Nanobody substitutions against an ArsR family regulator from Mesorhizobium

The target was an ArsR family transcriptional regulator from Mesorhizobium, with this sequence: MSDHAAPAAELLAVLGNERRLVILGHLTEGEISVGELAVLVGLSKSALSQHLSKLRKHQLVSTRRHRQTVYYSCSFGIGRKITQIIDLAVNLAAVSRAEKPRRPPAT

The starting nanobody, numbered sequentially along its chain: QVQLQESGGGLVQAGGSLRLSCAASGSTLSIYKMGWYRQAPGKQRELVAVIGRRSSGSADSVKGRFTISRDNAKNTVYLQMDSLRPEDTAVYYCNAKKNGPGYEDYWGQGTQVTVSS

Computed backbone of the complex, before any changes:
């Protein structure tokens, strides 16, 4: 049924950002603090916060506070599905490049 | 079940270099996110550098001067500290965090680094 097309399109638009895919890759592996994540993805804390806010608005990530540290993780049940989506997208991109003739004289 | 032991700290003049080591036992470091933190007297502990499975990086305060690396064969993590400044004086701690279910967070005892001006 097409009643899922609009939410699906919105989710894919959120995922269609290289930095957010890298962020999600880290978050599918477990909890991580904002400070550690910023260092690992090479973003300022303010830039990272903007990406995390968008992911949180679409319920892809959750937070947990322990003392003065905020931890992020993928929302319950989402991590495996995100991993599968990313893997399929990477595989499809690789297949597309491999099958694309280069139109050089050699082949 | 992971034991972490830092070494390589000491007294060094400003502009000098030190290499800190963090040897692990009890488990393989390759499955952990490893980090270096530091704490100066009267200040909060702060992240210095972190190395995960896919990437690594250093905090802005030390970017370009400190580099974290990992030798999985030796089960050891290093912090190369170059162009040291007096404000780098602190106790440096090695940290291992396991990703996934059952949060695990291990810390070493720390090693003192003192940078004289």
């Amino acid at each position: 049924m097409s009643d899922h097309a609009a939410p699906a399109a919105e989710l894919l638009a959120v995922l269609g950002n290289e930095r957010r895919l890298v962020i999600l890759g880290h978050l599918t592996e477990g909890e991580i603090s904002v400070g550690e994540l910023a260092v690992l993805v090479g973003l300022s804390k303010s830039a990272l916060s903007q990406h995390l806010s968008k992911l949180r608005k679409h319920q892809l990530v959750s937070t947990r506070r322990h003392r003065q540290t905020v931890y992020y993780s993928c929302s319950f049940g989402i991590g495996r599905k995100i991993t599968q989506i990313i893997d399929l997208a990477v595989n499809l991109a690789a297949v597309s490049r491999a099958e694309k003739p280069r139109r050089p004289p050699a082949t | 079940q992971v034991q972490l032991q830092e070494s390589g700290g000491g007294l060094v003049q400003a502009g000098g270099s030190l290499r800190l080591s963090c040897a692990a036992s009890g488990s393989t470091l390759s499955i952990y996110k490893m980090g270096w933190y530091r704490q100066a007297p009267g200040k909060q502990r702060e992240l210095v550098a972190v190395i995960g499975r896919r990437s690594s990086g250093s905090a802005d305060s030390v970017k370009g001067r400190f580099t974290i690396s990992r030798d999985n064969a030796k089960n050891t993590v290093y912090l190369q500290m170059d162009s040291l400044r007096p404000e780098d004086t602190a106790v440096y701690y090695c940290n291992a965090k396991k990703n996934g279910p059952g949060y695990e967070d291990y810390w070493g005892q720390g090693t003192q680094v003192t940078v004289s001006s």

All structures and effects were computed, not measured, with each outcome taken from a comparison of predicted interface scores.

The first design made Gly52→Pro + Gly100→Ser in the nanobody, and predicted binding was far weaker. Gly52 in CDR2 had grazed the target's Leu40, while Gly100 in CDR3 had no consistent partner. The variant could not be placed on the target with confidence. Either loop may have needed the backbone freedom of glycine, and the starting sequence remained the reference.

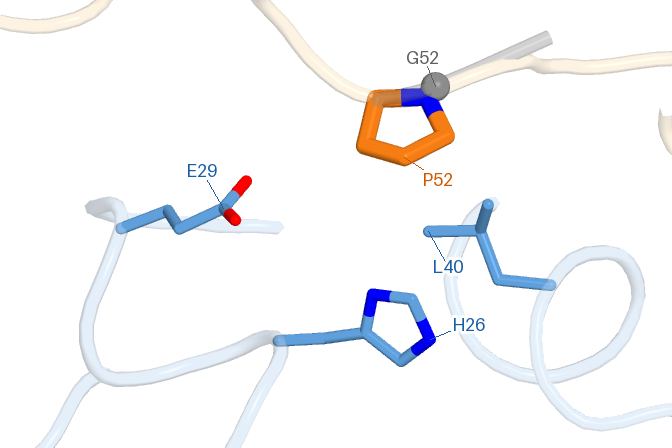
Gly52→Pro near His26, Glu29 and Leu40, with the old side chain gray, the new one orange and target residues blue. In every panel, a dashed line is a polar contact in that particular model; only those that persist from model to model count as bonds in the text.

Tyr103→His + Asp105→His, both in CDR3, was far superior by the score. Tyr103 had only brushed the target's Glu31 and Tyr71, and Asp105 had held no steady contact. Now His103 lay against the target's Glu31 and Arg64, hydrogen bonding to each, while His105 bonded to Glu31 and rested on Tyr71. Histidine can donate and accept hydrogen bonds, which probably suited this patch of mixed charge. Elsewhere, the binder's Gln44 gained a hydrogen bond to target Gln68, and its Lys33 lost a salt bridge to Glu36. The pair was carried forward as the reference.

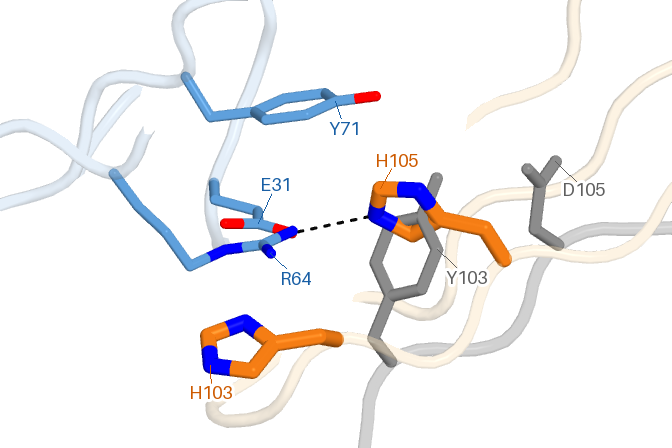
Tyr103→His + Asp105→His with the target's Glu31, Arg64 and Tyr71.

With Gly102→Ala in CDR3, predicted affinity decreased. The glycine's faint contact with target Glu31 disappeared, as did the hydrogen bonds from the neighboring His103 to Arg64 and from Gln44 to Gln68. The added methyl group may have altered the loop conformation that presented His103.

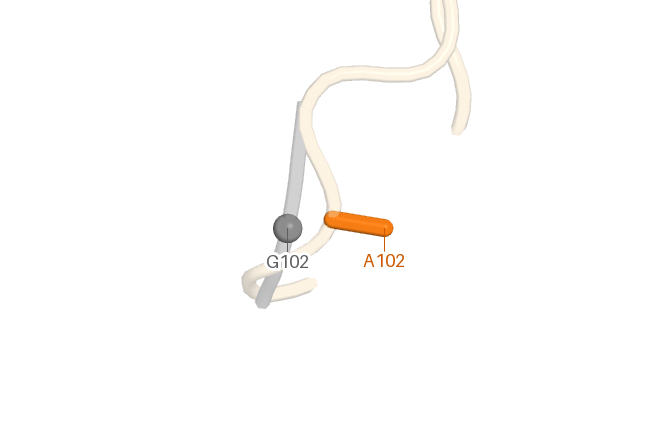
Gly102→Ala, with no target residue close enough to be drawn.

Arg53→Tyr + Ser56→Leu in CDR2 was predicted to diminish binding greatly. Arg53 had formed a salt bridge with target Glu29, whereas Tyr53 hydrogen bonded to it through the backbone. Position 56 exchanged a light touch on Leu40 for one on His26. The whole nanobody shifted, taking its Lys33 off target Ile32 and toward the backbone of His26. This design alone could not show which substitution was responsible.

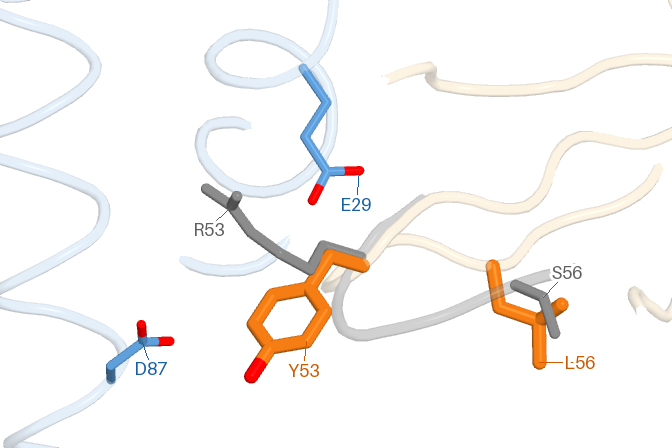
Arg53→Tyr + Ser56→Leu with target Glu29 and Asp87, the old binder superimposed on the new pose.

Ser58→Gly, also in CDR2, left the nanobody much less likely to bind, by the model. Serine had skimmed target Val39, and glycine skimmed Val39 and Leu40, a difference too small to explain the result. The pose slid much as in the previous design, with the binder's Lys33 leaving Ile32 and its Val50 leaving Glu36. Ser58 may have helped hold the shape of CDR2.

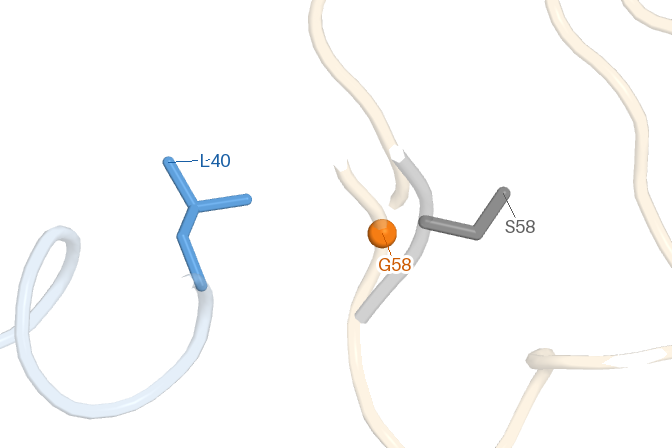
Ser58→Gly beside target Leu40, with the old binder superimposed on the new pose.

Next came Gly57→Pro, which was far inferior by the score. This CDR2 glycine had sat at the edge of target Val39, and with proline the model found no reliable binding position. Proline restricts the backbone and adds bulk, and either could have been a problem here.

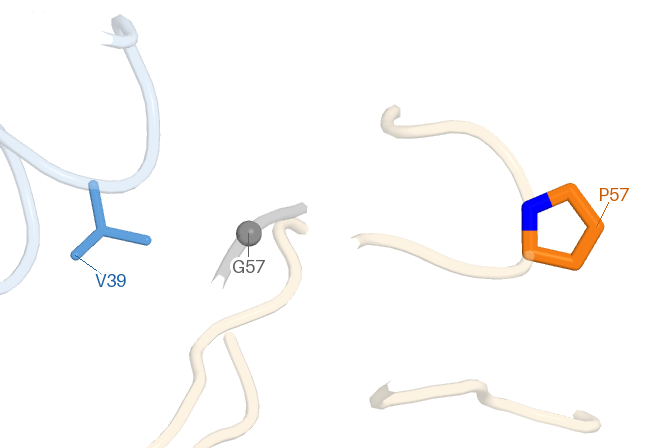
Gly57→Pro near target Val39, with the variant overlaid on the reference pose.

For Gly57→Tyr, predicted binding was much weaker. The ring lay against the target's Gly35 and Glu36, but with the nanobody in a different pose altogether. Together with the proline result, this suggested that the original arrangement needed either the small size or the flexibility of glycine at 57.

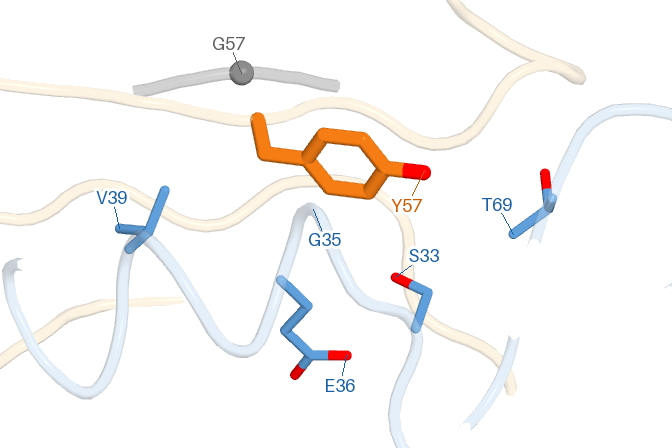
Gly57→Tyr among target Ser33, Gly35, Glu36, Val39 and Thr69, with the old binder superimposed on the new pose.

Met34→Tyr in CDR1 was predicted to boost binding. Neither side chain made steady contact with the target. The nearby binder residue Tyr32, however, now settled against the target's Glu29, Gly30 and Glu31 and hydrogen bonded to the Glu31 backbone. Position 34 usually faces the nanobody core, so the larger residue may have repositioned CDR1 from within. Some contacts lapsed, including the Gln44 hydrogen bond and the Arg53 salt bridge, but this design became the reference.

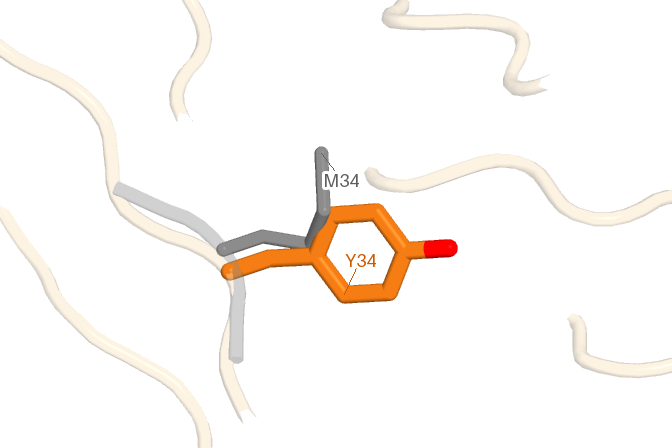
Met34→Tyr, with no target residue within drawing distance.

Combining Ser58→Tyr + His103→Tyr made binding less likely, by the model. Tyr58 stayed at the fringe of the target's Val39 and Leu40. Tyr103 still lay against Glu31 and Arg64 but lacked the histidine's hydrogen bonds. The pose also moved, and the binder's Lys33, which in this reference again paired with Glu36, switched to Glu29. The lost hydrogen bonds were a plausible cause, although the change at 58 could have contributed.

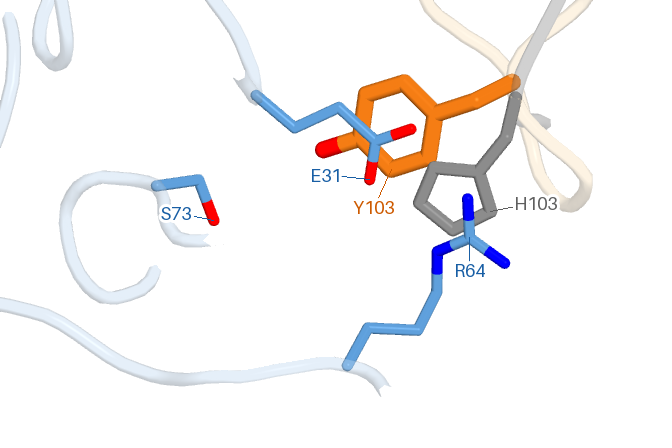
His103→Tyr with the target's Glu31, Arg64 and Ser73.

Arg54→Phe in CDR2 left predicted affinity essentially unchanged. The arginine had rested on target Gly25 and formed a salt bridge with Glu29, while phenylalanine only grazed Glu29. That ion pair apparently added little, as is common for salt bridges exposed to water. The reference kept its arginine.

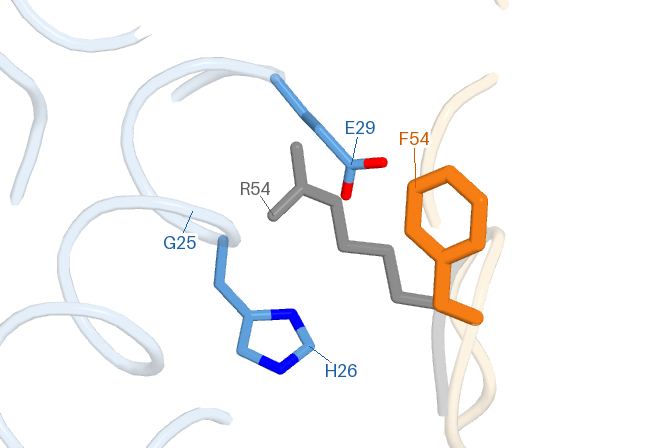
Arg54→Phe near the target's Gly25, His26 and Glu29.

Predicted affinity fell sharply with Arg54→Tyr + Ser55→Leu. Like phenylalanine, Tyr54 kept only a glancing contact with target Glu29. In the same loop, Leu55 replaced the serine's hydrogen bond to His26 with nonpolar contact. Farther away, the binder's Lys33 moved from Glu36 to Glu29, and Lys97 came off Tyr71. Since Arg54 had been dispensable, suspicion fell on Leu55 or on the combination.

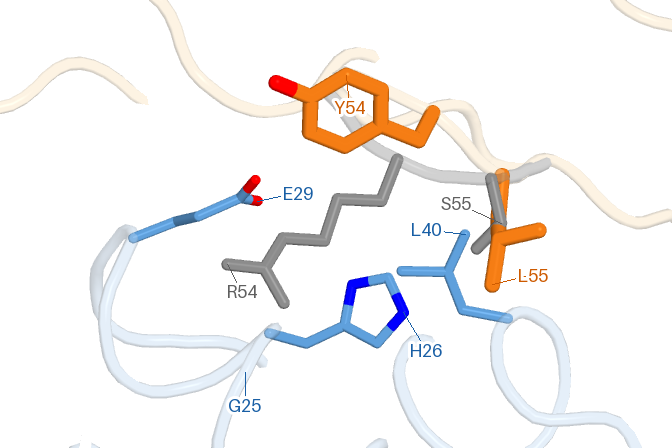
Arg54→Tyr + Ser55→Leu with target Gly25, His26, Glu29 and Leu40.

Ser55→Leu + Ser58→Glu gave a design far inferior by the score. Leu55 again leaned on target His26 without a hydrogen bond, and Glu58 touched Val39 as lightly as serine had. The binder also lost the salt bridge from Arg54 to Glu29 and the contact of Lys97 with Tyr71. Leucine was common to this design and the previous one, but position 58 had already been sensitive, and an extra carboxylate might not suit this acidic face.

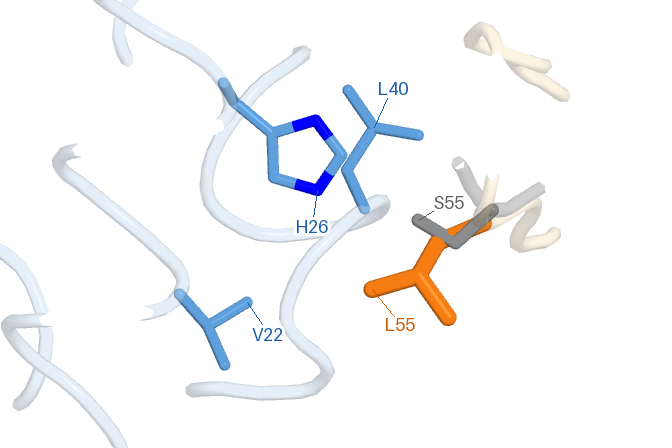
Ser55→Leu beside the target's Val22, His26 and Leu40.

Lys33→Leu in CDR1 increased predicted affinity. Lysine had lain across the target's Ile32 and Glu36 and formed a salt bridge with the latter. Leucine gave up that bridge, stayed against both residues and also reached Leu40. A branched nonpolar side chain probably fitted between Ile32 and Leu40 better than a charged one, particularly with the binder's Lys97 available to pair with Glu36. This became the new reference.

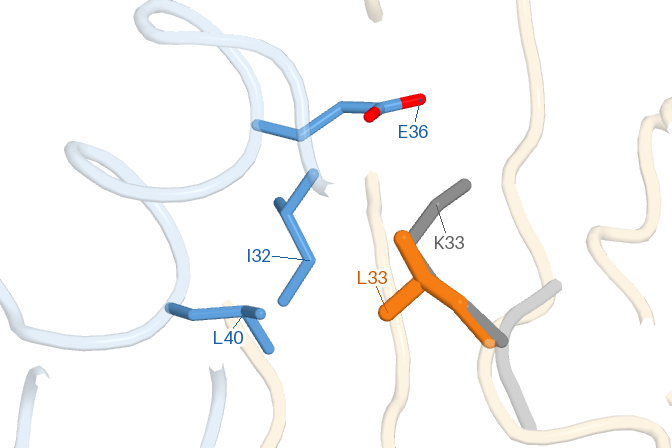
Lys33→Leu with the target's Ile32, Glu36 and Leu40.

Leu33→Arg + Lys97→Arg was predicted to diminish binding. Arg33 restored a salt bridge to target Glu36 but lost Leu40. In CDR3, Arg97 stayed on Tyr71 and moved its salt bridge from Glu36 to Glu31, bringing its positive charge near the target's Arg64. The binder's His105 meanwhile switched its hydrogen bond from Glu31 to Tyr71. Poorer nonpolar packing, charge repulsion and competition for Glu31 could each have played a part.

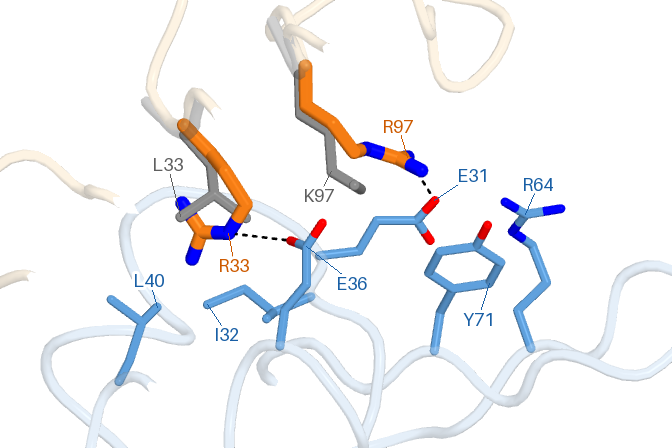
Leu33→Arg + Lys97→Arg among target Glu31, Ile32, Glu36, Leu40, Arg64 and Tyr71.

Ser55→Met was about level with the reference by the score and was not kept. Serine had hydrogen bonded to target His26 and the backbone of Leu40, whereas methionine lay along Val22 and His26. The binder's Leu33 lost Leu40, and Val50 lost Glu36. The new packing may have offset these losses. The serine's hydrogen bonds were evidently replaceable, so their absence alone was unlikely to explain the Leu55 designs.

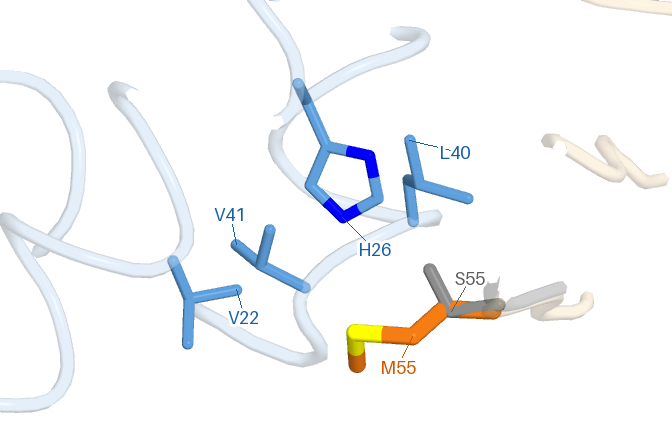
Ser55→Met near the target's Val22, His26, Leu40 and Val41.

After Tyr32→Lys + Gly57→Ile, the nanobody was far less likely to bind, by the model. Tyr32 had covered the target from Glu29 to Glu31, and Gly57 had bordered Val39, but the variant had no dependable placement. Other replacements of Gly57 had been very costly by themselves, so this said little about lysine at 32.

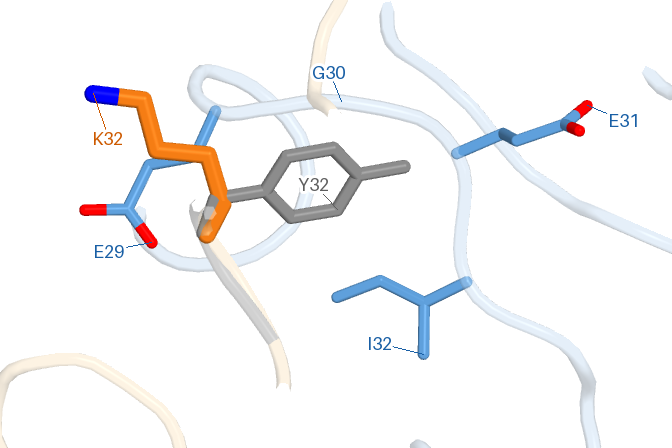
Tyr32→Lys with target Glu29, Gly30, Glu31 and Ile32, the variant overlaid on the reference pose.

Arg53→Tyr on its own made no appreciable difference to predicted binding, and arginine was retained. In this reference Arg53 once more formed a salt bridge with target Glu29, and tyrosine kept the packing against that residue without the charge. This pointed toward Ser56→Leu as the trouble in the earlier pair, although the reference had changed since then.

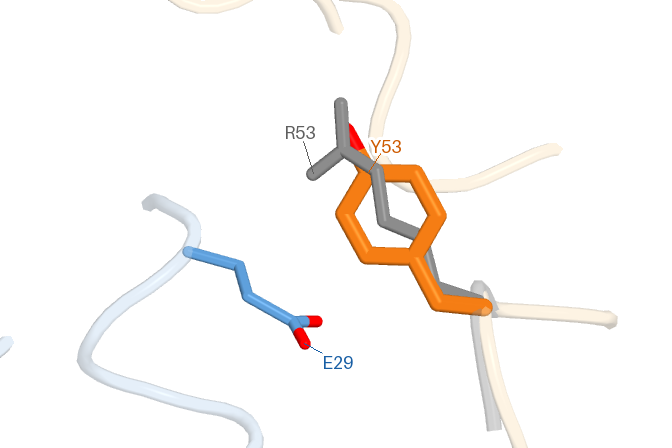
Arg53→Tyr beside the target's Glu29.

With Leu33→Trp, predicted binding was weaker. Of the leucine's partners on the target, Ile32, Glu36 and Leu40, tryptophan kept only Glu36, and the binder's Lys97 lost Tyr71. The indole was probably too large to sit between the nonpolar side chains.

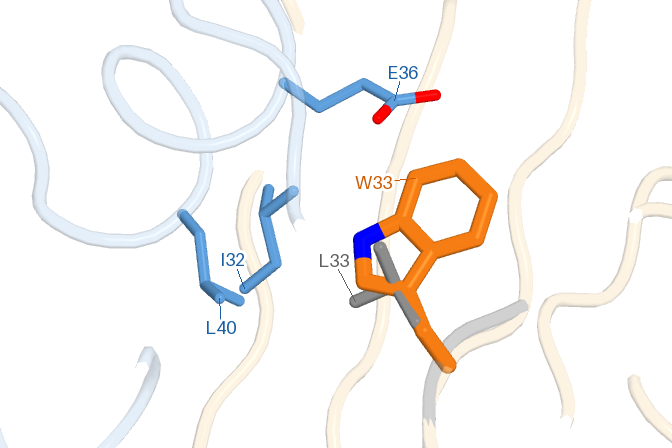
Leu33→Trp with target Ile32, Glu36 and Leu40.

Leu33→Pro brought a large decrease in predicted affinity. Proline retained target Ile32 but reached neither Glu36 nor Leu40. The adjacent Tyr32 also came away from Gly30 and Glu31 and lost its hydrogen bond to the target backbone, suggesting that proline had distorted CDR1 as well as leaving a gap.

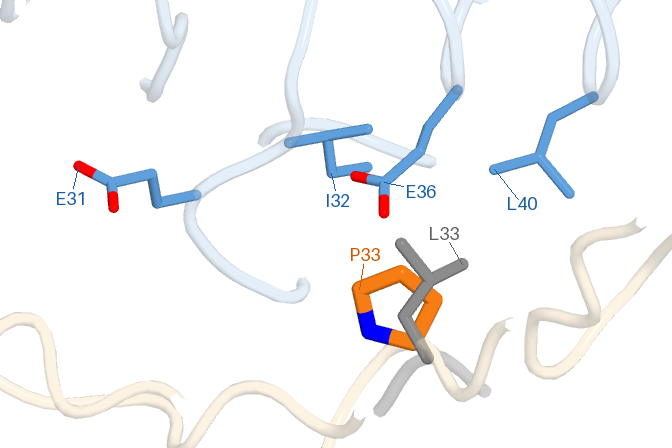
Leu33→Pro near the target's Glu31, Ile32, Glu36 and Leu40.

The best design overall carried Lys33→Leu + Met34→Tyr + Tyr103→His + Asp105→His. It was far superior to the start by the score, and its interface was predicted with confidence.

Its sequence was: QVQLQESGGGLVQAGGSLRLSCAASGSTLSIYLYGWYRQAPGKQRELVAVIGRRSSGSADSVKGRFTISRDNAKNTVYLQMDSLRPEDTAVYYCNAKKNGPGHEHYWGQGTQVTVSS

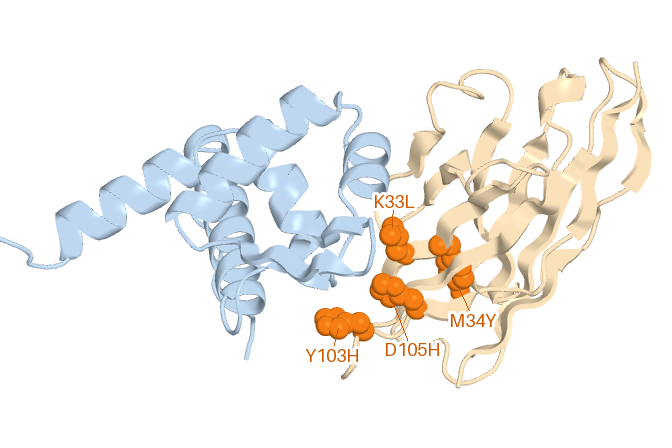
The final complex, with the target pale blue, the binder pale orange and side chains that differ from the start as orange spheres.

Overall, the predictions favored a binder that matched nonpolar packing to the target's Ile32, Val39 and Leu40 and polar partners to the glutamates around them. Binder position 33 did best with a medium-sized aliphatic residue, leucine, beside framework Leu47 and CDR2 Val50. Target Glu36 took a hydrogen bond from the binder's Tyr37 and a salt bridge from Lys97. At the target's Glu31, Arg64 and Tyr71, the model preferred the hydrogen-bonding rings of His103 and His105, which were gained as a pair. Tyrosine at 34 appeared to help indirectly, by letting Tyr32 lie along the target from Glu29 to Glu31, where the binder's Asn99 also bonded to the Glu29 backbone.

The predictions were more permissive around target Glu29 and His26, accepting tyrosine at binder position 53, phenylalanine at 54 or methionine at 55 individually, though without gain. They argued against charge, excess bulk or proline at 33, and against replacing Gly57, Ser58 or Gly102, which seemed to matter for loop shape despite their minimal contact. Proline at 52, serine at 100, leucine at 55 or 56 and arginine at 97 were disfavored only in combinations, so they deserve caution, but their individual effects remained uncertain.